# Changing a nanobody against the nucleoid-associated protein GH141_02815

The target is GH141_02815, a bacterial nucleoid-associated protein, and the sequence used here may cover just one domain of it. The binder is a 122-residue nanobody.

Target sequence: MKQADLLRKAQEIQKKMADIMAAARGQAASGGGMVKAVADGNGTILKLKIEREVIDPEESQMLEDLVIAAVNEARRKAKQAAQAEVQKVIGIPFPGLF

Starting nanobody: QVQLVETGGGLVQAGGSLRLSCAASGNIEDFIFMGWYRQAPGKQRELVAAITARGKKIYADSVQGRFTISRDNAKNAVYLQMNSLTPEDTAVYFCNAEILSKGGGGRLEEYWGQGTQVTVSS

A model of the two together, with the target as the first chain:
């Protein structure tokens, strides 16, 4: 059926886009590299590495700021990478996406 | 906009001392992390020493006990006192500062100086 074929193709595109989002990566660092984060295109944080040199109970606010900066930038980069990859795969503009 | 300028590098004999200075064009109390890195020929840039906004000092193991980082908010400067220098300390030394942008959604702004050469002869 022609309607069933359109649904199948839409589901294939949605699955391909989901795979792209999950495969995309962004990473960032703060505190001279002492805090590092990796995110995927869905915004999931996959890795957070904190060097012991920036772990200090008397400076907890500094560590919080460094973590926020690294995480937010990693997520931003991963989203940008995913969006760029989606653009390549689709090959034509989507209304409201572009 | 922050600019960082390093001075104080030069040639020194092993066992000697040097004091590096990093003058900032912005208020250094606004940074969350400021420090010194070095890069020897053919090697990766590495952290040497850093000072936080609250004054906590962090040192690489290779320089612990020999180097001292300090800041002077009135002069808008950060210093690295380097004692008991060895030829392995030969490198270009870079000043770095990190500022957390309040208006940029928590984005980290990173600034680097152009570097100053330190050469330690045996």

Residues are numbered sequentially along each chain, with no antibody numbering scheme. The site combines a helical face running from Q61 to R76, strand residues A29, S30 and M34, the G31–G32 loop, and an acidic loop carrying E53, V54, D56 and E59.

At the start, the nanobody's F33, Y37 and E98 gather around the target's glycine loop. Its CDR2 faces the acidic loop, while its I32, L100 and L108 reach the helix. Each mutant is compared with the parent, the best design up to that point. All structures and outcomes here come from computation, and none has been measured.

## G55S

Is the G55S mutant likely to gain or lose affinity? Neither: predicted affinity holds. This CDR2 position makes no lasting contact as glycine or serine, so the added hydroxyl has no evident partner. The parent stays.

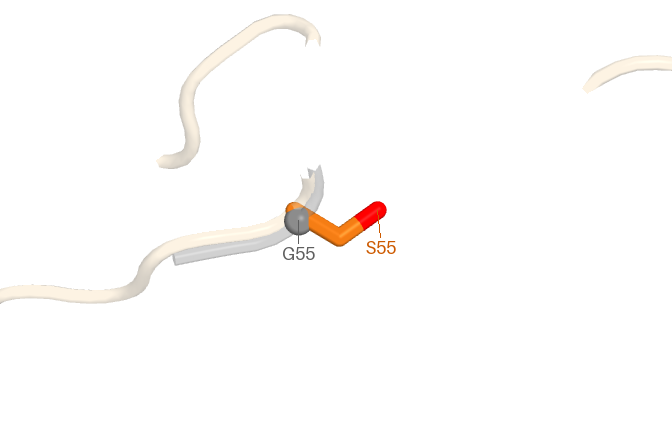
G55S, with the old binder laid onto the new pose and no target residue near enough to draw; close-ups show old side chains in gray, new ones in orange and target residues in blue. Only one of the repeated predictions is pictured each time, with dashes for its possible hydrogen bonds; the text goes by what most predictions agree on, which may be fewer bonds.

## I58L

How does I58L change affinity? It is predicted to leave it about the same, so isoleucine stays. In CDR2, I58 rests against the target's E53. Leucine is similar in size and greasiness, but the mutant's pose is too uncertain to say what it touches.

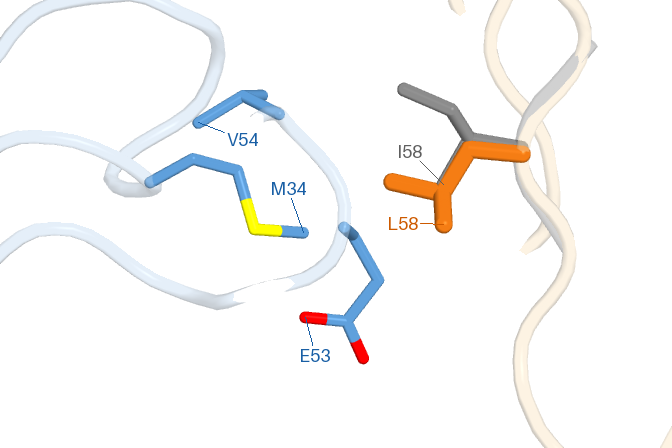
I58L laid onto the earlier design's pose, with target residues M34, E53 and V54.

## E98Q

Would E98Q be preferred over the parent? No, neither is predicted to bind better. In CDR3, E98 lies against the target's S30 and G31 and hydrogen-bonds to the backbone of G31 and G32. Glutamine keeps the G31 bond and touches L66, and the pose shifts.

The nanobody's F33 gains the target's V54 and M62, and its L47 gains E53. Meanwhile its Y37 loses a hydrogen bond to G32, R107 leaves R76, and L108 leaves S30. The gains and losses may cancel, and glutamate stays.

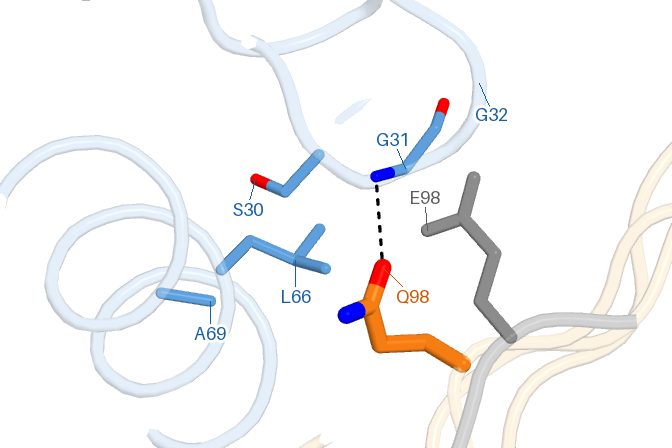
E98Q with target residues S30, G31, G32, L66 and A69.

## G104N

Does G104N gain or lose affinity? Probably neither, according to the prediction. This CDR3 position has no consistent contact with the target before or after the change, which is not kept.

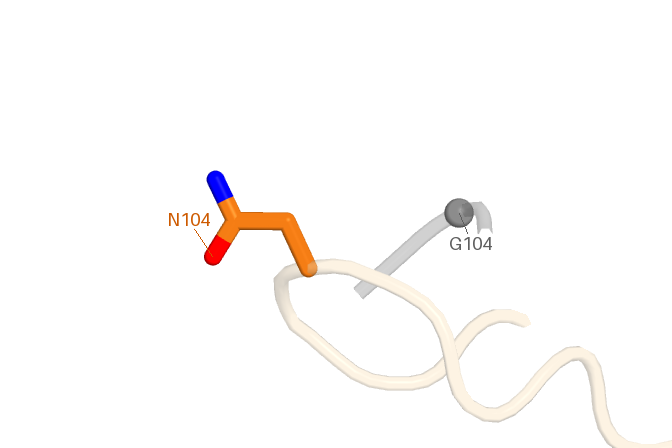
G104N, with the old binder laid onto the new pose and no target residue near enough to draw.

## G106H

What does G106H do to affinity? Predicted affinity hardly moves. The CDR3 glycine grazes the target's A69, and histidine grazes N72 instead. Trading one faint contact for another seems to count for little, and the parent stands.

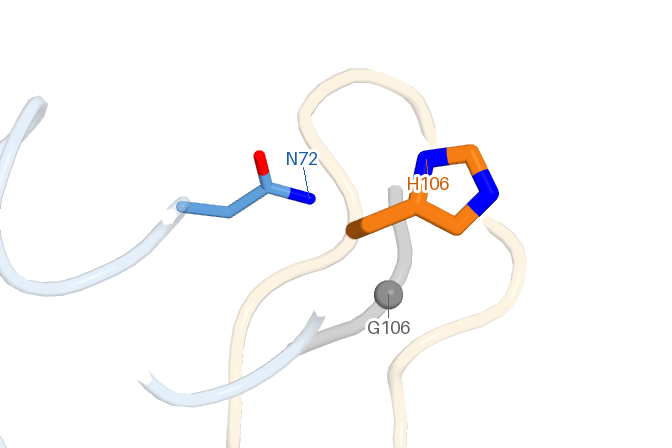
G106H with target residue N72.

## G105R

Would G105R be favored over the parent? No, their predicted binding is about equal. The glycine, also in CDR3, brushes the target's N72, while the long, charged arginine finds no stable partner. Glycine stays.

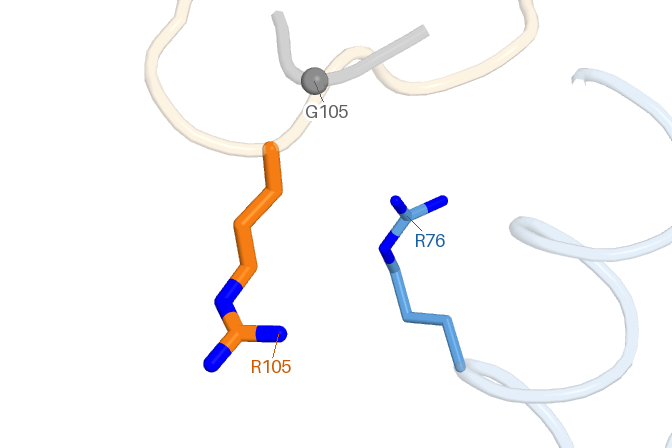
G105R with target residue R76.

## K56N

Is K56N likely to gain or lose affinity? It is expected to hold about level. In CDR2, K56 forms a salt bridge with the target's D56 and lies along E59. Asparagine only skims E59, Q61 and M62, and the nanobody's L47 loses the target's M34. The salt bridge seems dispensable, perhaps because exposed charges are already well served by water. Lysine remains.

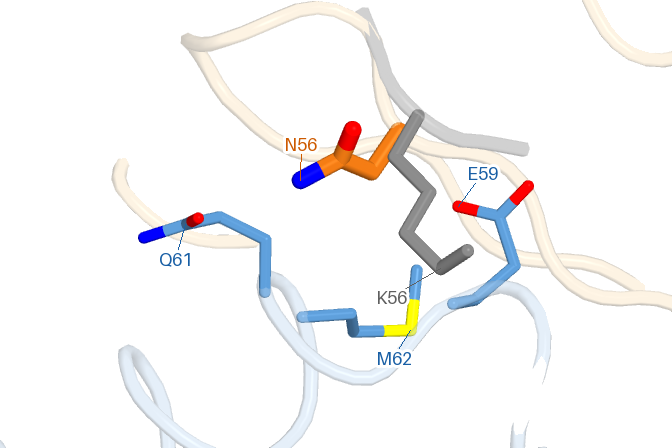
K56N, with the old binder laid onto the new pose, and target residues E59, Q61 and M62.

## F33W

How does F33W change affinity? It raises predicted affinity, and this mutant becomes the parent. In CDR1, phenylalanine touches only the target's G31 and G32. Tryptophan gives up G32, keeps G31 and reaches the target's M34, V54 and L66.

The larger ring plausibly helps by covering hydrophobic surface between the glycine loop and the helix. Elsewhere, the nanobody's L47 gains E53, and its K56 sits less snugly against the target's D56.

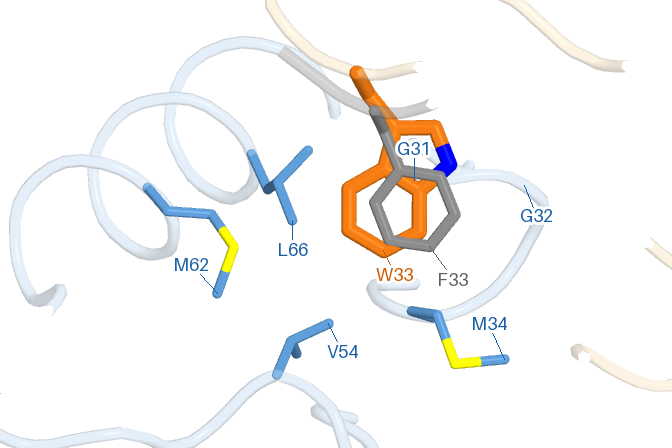
F33W with target residues G31, G32, M34, V54, M62 and L66.

## I32A

Would I32A be preferred over the parent? No, the parent is predicted to bind better and is retained. The nanobody's I32, in CDR1, lightly touches the target's D65 and L66, and alanine has no regular contact. Such faint contacts are thin evidence for why the mutant falls behind.

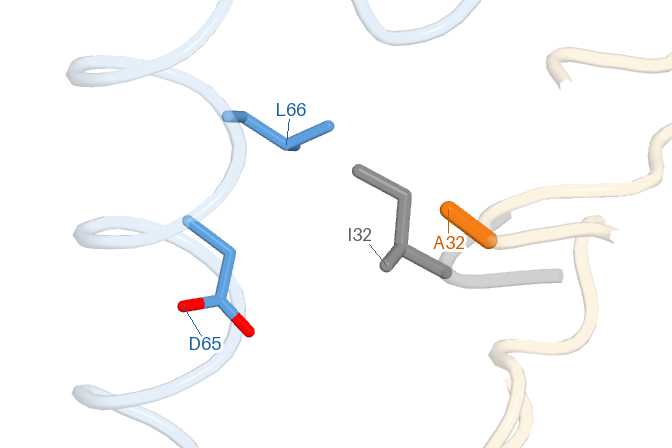
I32A with target residues D65 and L66.

## R54K

Does R54K gain or lose affinity? Neither, in the prediction. The nanobody's R54, in CDR2, leans on the target's Q61 and forms a salt bridge with D65. Lysine only brushes Q61 but remains positive, which may be enough beside this acidic surface. Arginine stays.

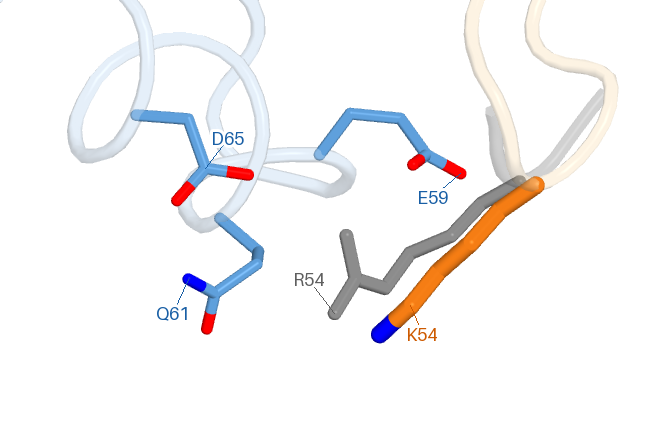
R54K with target residues E59, Q61 and D65.

## L100F

What does L100F do to affinity? Predicted affinity rises, and the change joins F33W in the parent. Although the CDR3 leucine touches the helix in the starting design, it has no dependable contact once W33 is in place. Phenylalanine settles against the target's I68, A69 and N72. Alanine's small side chain leaves room on a helix surface, and a broad, flat ring probably fills it better.

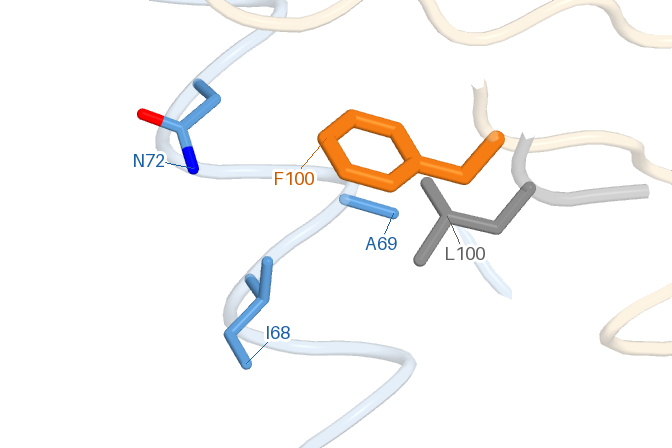
L100F with target residues I68, A69 and N72.

## N96G

Would N96G be chosen over the parent? No, it is predicted to bind less well and is dropped. At the base of CDR3, N96 just reaches the target's G31 and G32, and glycine loses that contact. The nanobody's W112 also leaves G32, and the target's E53 passes from the nanobody's L47 to its I58. Removing the side chain may loosen the surface that cradles the glycine loop.

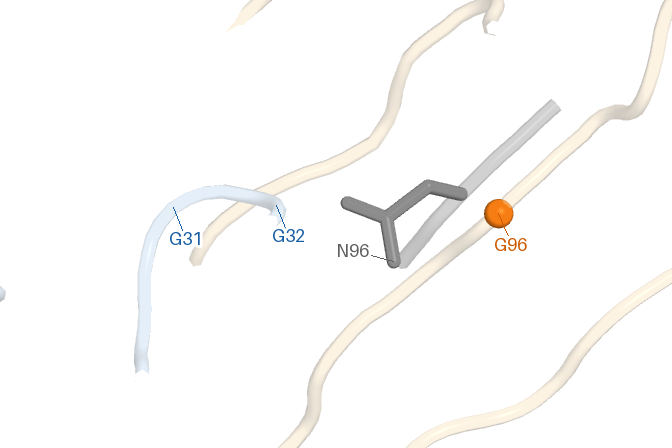
N96G with target residues G31 and G32.

## I32K

Is I32K likely to gain or lose affinity? Predicted affinity stays about the same, as does the parent. Isoleucine now grazes the target's D65, L66 and A69, while lysine holds none of them and forms no salt bridge with D65. The nanobody's F100 moves from I68 and N72 to D65 and L66. Evidently those light isoleucine contacts can go without a predicted cost.

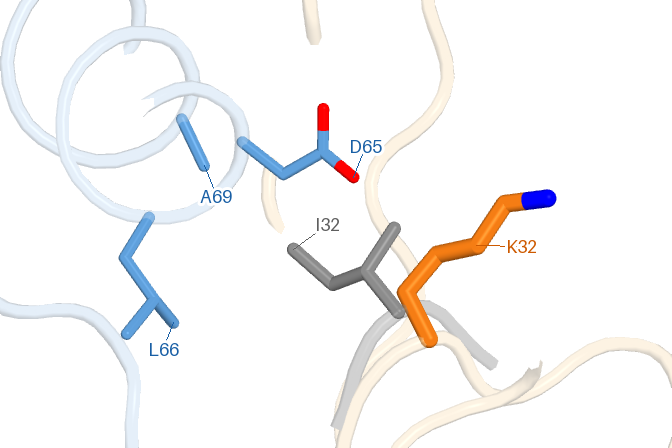
I32K with target residues D65, L66 and A69.

## L108F

How does L108F change affinity? It lowers predicted affinity, so leucine stays. In CDR3, L108 sits against the target's S30 and E73, and its backbone hydrogen-bonds to E73. Phenylalanine touches both residues and adds A69, but the hydrogen bond disappears and the nanobody's F100 loses N72. The bulkier ring may nudge the loop out of bonding position.

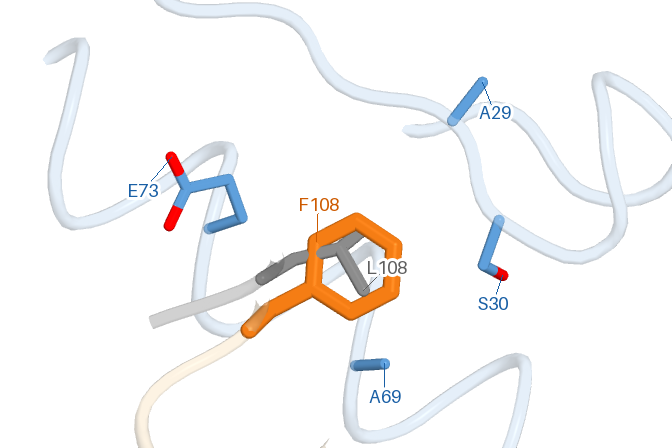
L108F with target residues A29, S30, A69 and E73.

## R54L

Would R54L be preferred over the parent? No, it is predicted to bind far worse and is set aside. In this parent, the nanobody's R54 rests on the target's Q61. Leucine makes no lasting contact, and the nanobody's F100 again loses N72.

Those losses seem small for so large a drop. Since lysine is tolerated here, a likelier explanation is that a positive, water-friendly side chain suits the neighborhood of the target's E59 and D65, and a greasy one does not.

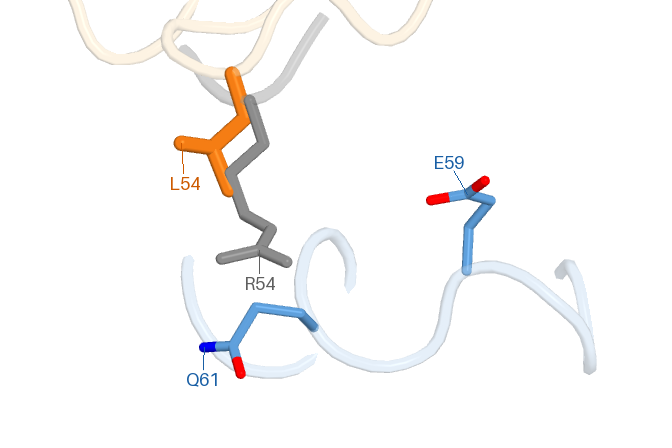
R54L with target residues E59 and Q61.

## L108M

Does L108M gain or lose affinity? It is expected to lose affinity and is not kept. Methionine keeps the target's S30 and adds A69, but lets go of E73, backbone hydrogen bond included. The nanobody's F100 loses N72 too. Both replacements for L108 give up the same bond, which suggests that leucine's shape helps position the backbone.

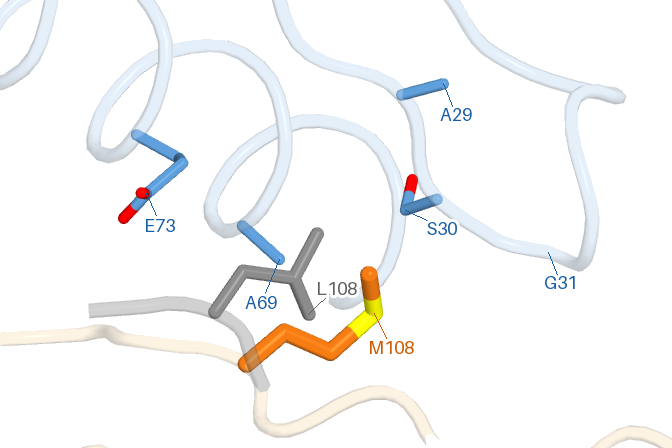
L108M with target residues A29, S30, G31, A69 and E73.

## I32D

What does I32D do to affinity? It raises predicted affinity by a large margin, and the mutant becomes the parent. Aspartate gives up isoleucine's light touches on the target's D65, L66 and A69 and makes no firm contact itself. The nanobody's W33 trades the target's M34 and V54 for M62, while its F100 trades I68 for D65 and L66.

The contacts do not explain the gain. Lysine moves F100 in a similar way without benefit, and alanine also sheds the isoleucine contacts yet fares worse than its own parent. Aspartate may influence how CDR1 sits, but that is conjecture.

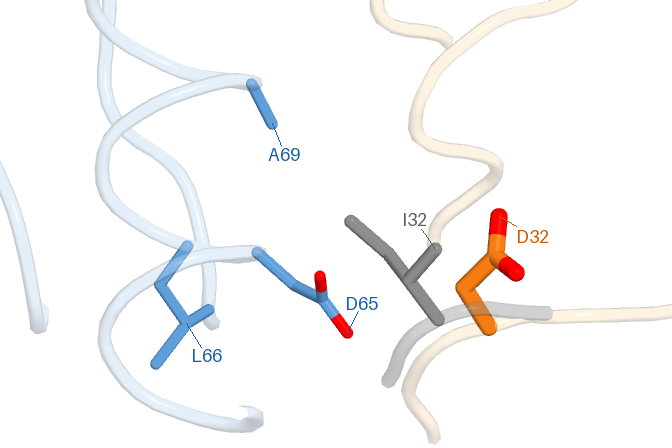
I32D with target residues D65, L66 and A69.

## The final design

The best design carries I32D/F33W/L100F. It is predicted to bind far better than the starting nanobody, and its interface is modelled with confidence.

Final nanobody: QVQLVETGGGLVQAGGSLRLSCAASGNIEDFDWMGWYRQAPGKQRELVAAITARGKKIYADSVQGRFTISRDNAKNAVYLQMNSLTPEDTAVYFCNAEIFSKGGGGRLEEYWGQGTQVTVSS

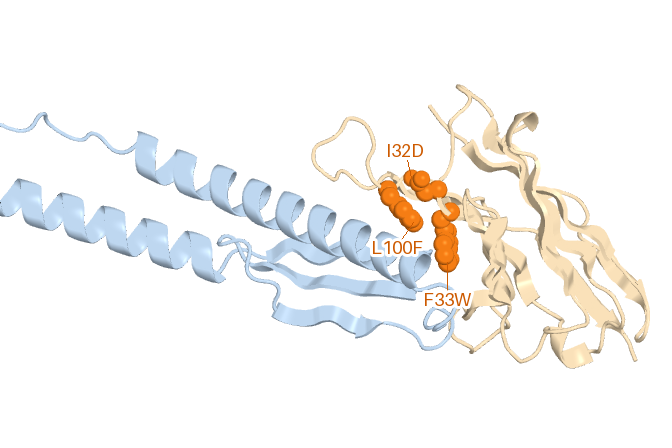
The final complex, with the target in pale blue, the binder in pale orange and the side chains of I32D/F33W/L100F as orange spheres.

## What this target wants from a binder

The predictions favor large aromatic side chains at nanobody positions 33 and 100. In the final design, W33 spans the target's G31, M62 and L66, and F100 covers D65, L66 and A69. The target's glycine loop offers exposed backbone, which the nanobody's Y37 and E98 meet with hydrogen bonds, with W112 alongside. Glutamine does about as well at 98, while glycine is disfavored at nearby 96.

Around the acidic loop, the predictions favor a positive residue at nanobody position 54 and strongly disfavor leucine there. In the final design, R54 pairs with the target's E59. The nanobody's K56 pairs with the target's D56, though asparagine can stand in for that lysine.

At nanobody position 108, leucine with its backbone bond to the target's E73 is favored over phenylalanine or methionine. At position 32, the predictions favor aspartate and disfavor alanine, for reasons the contacts leave open. The changes tried at nanobody positions 55, 58 and 104 to 106 make little predicted difference.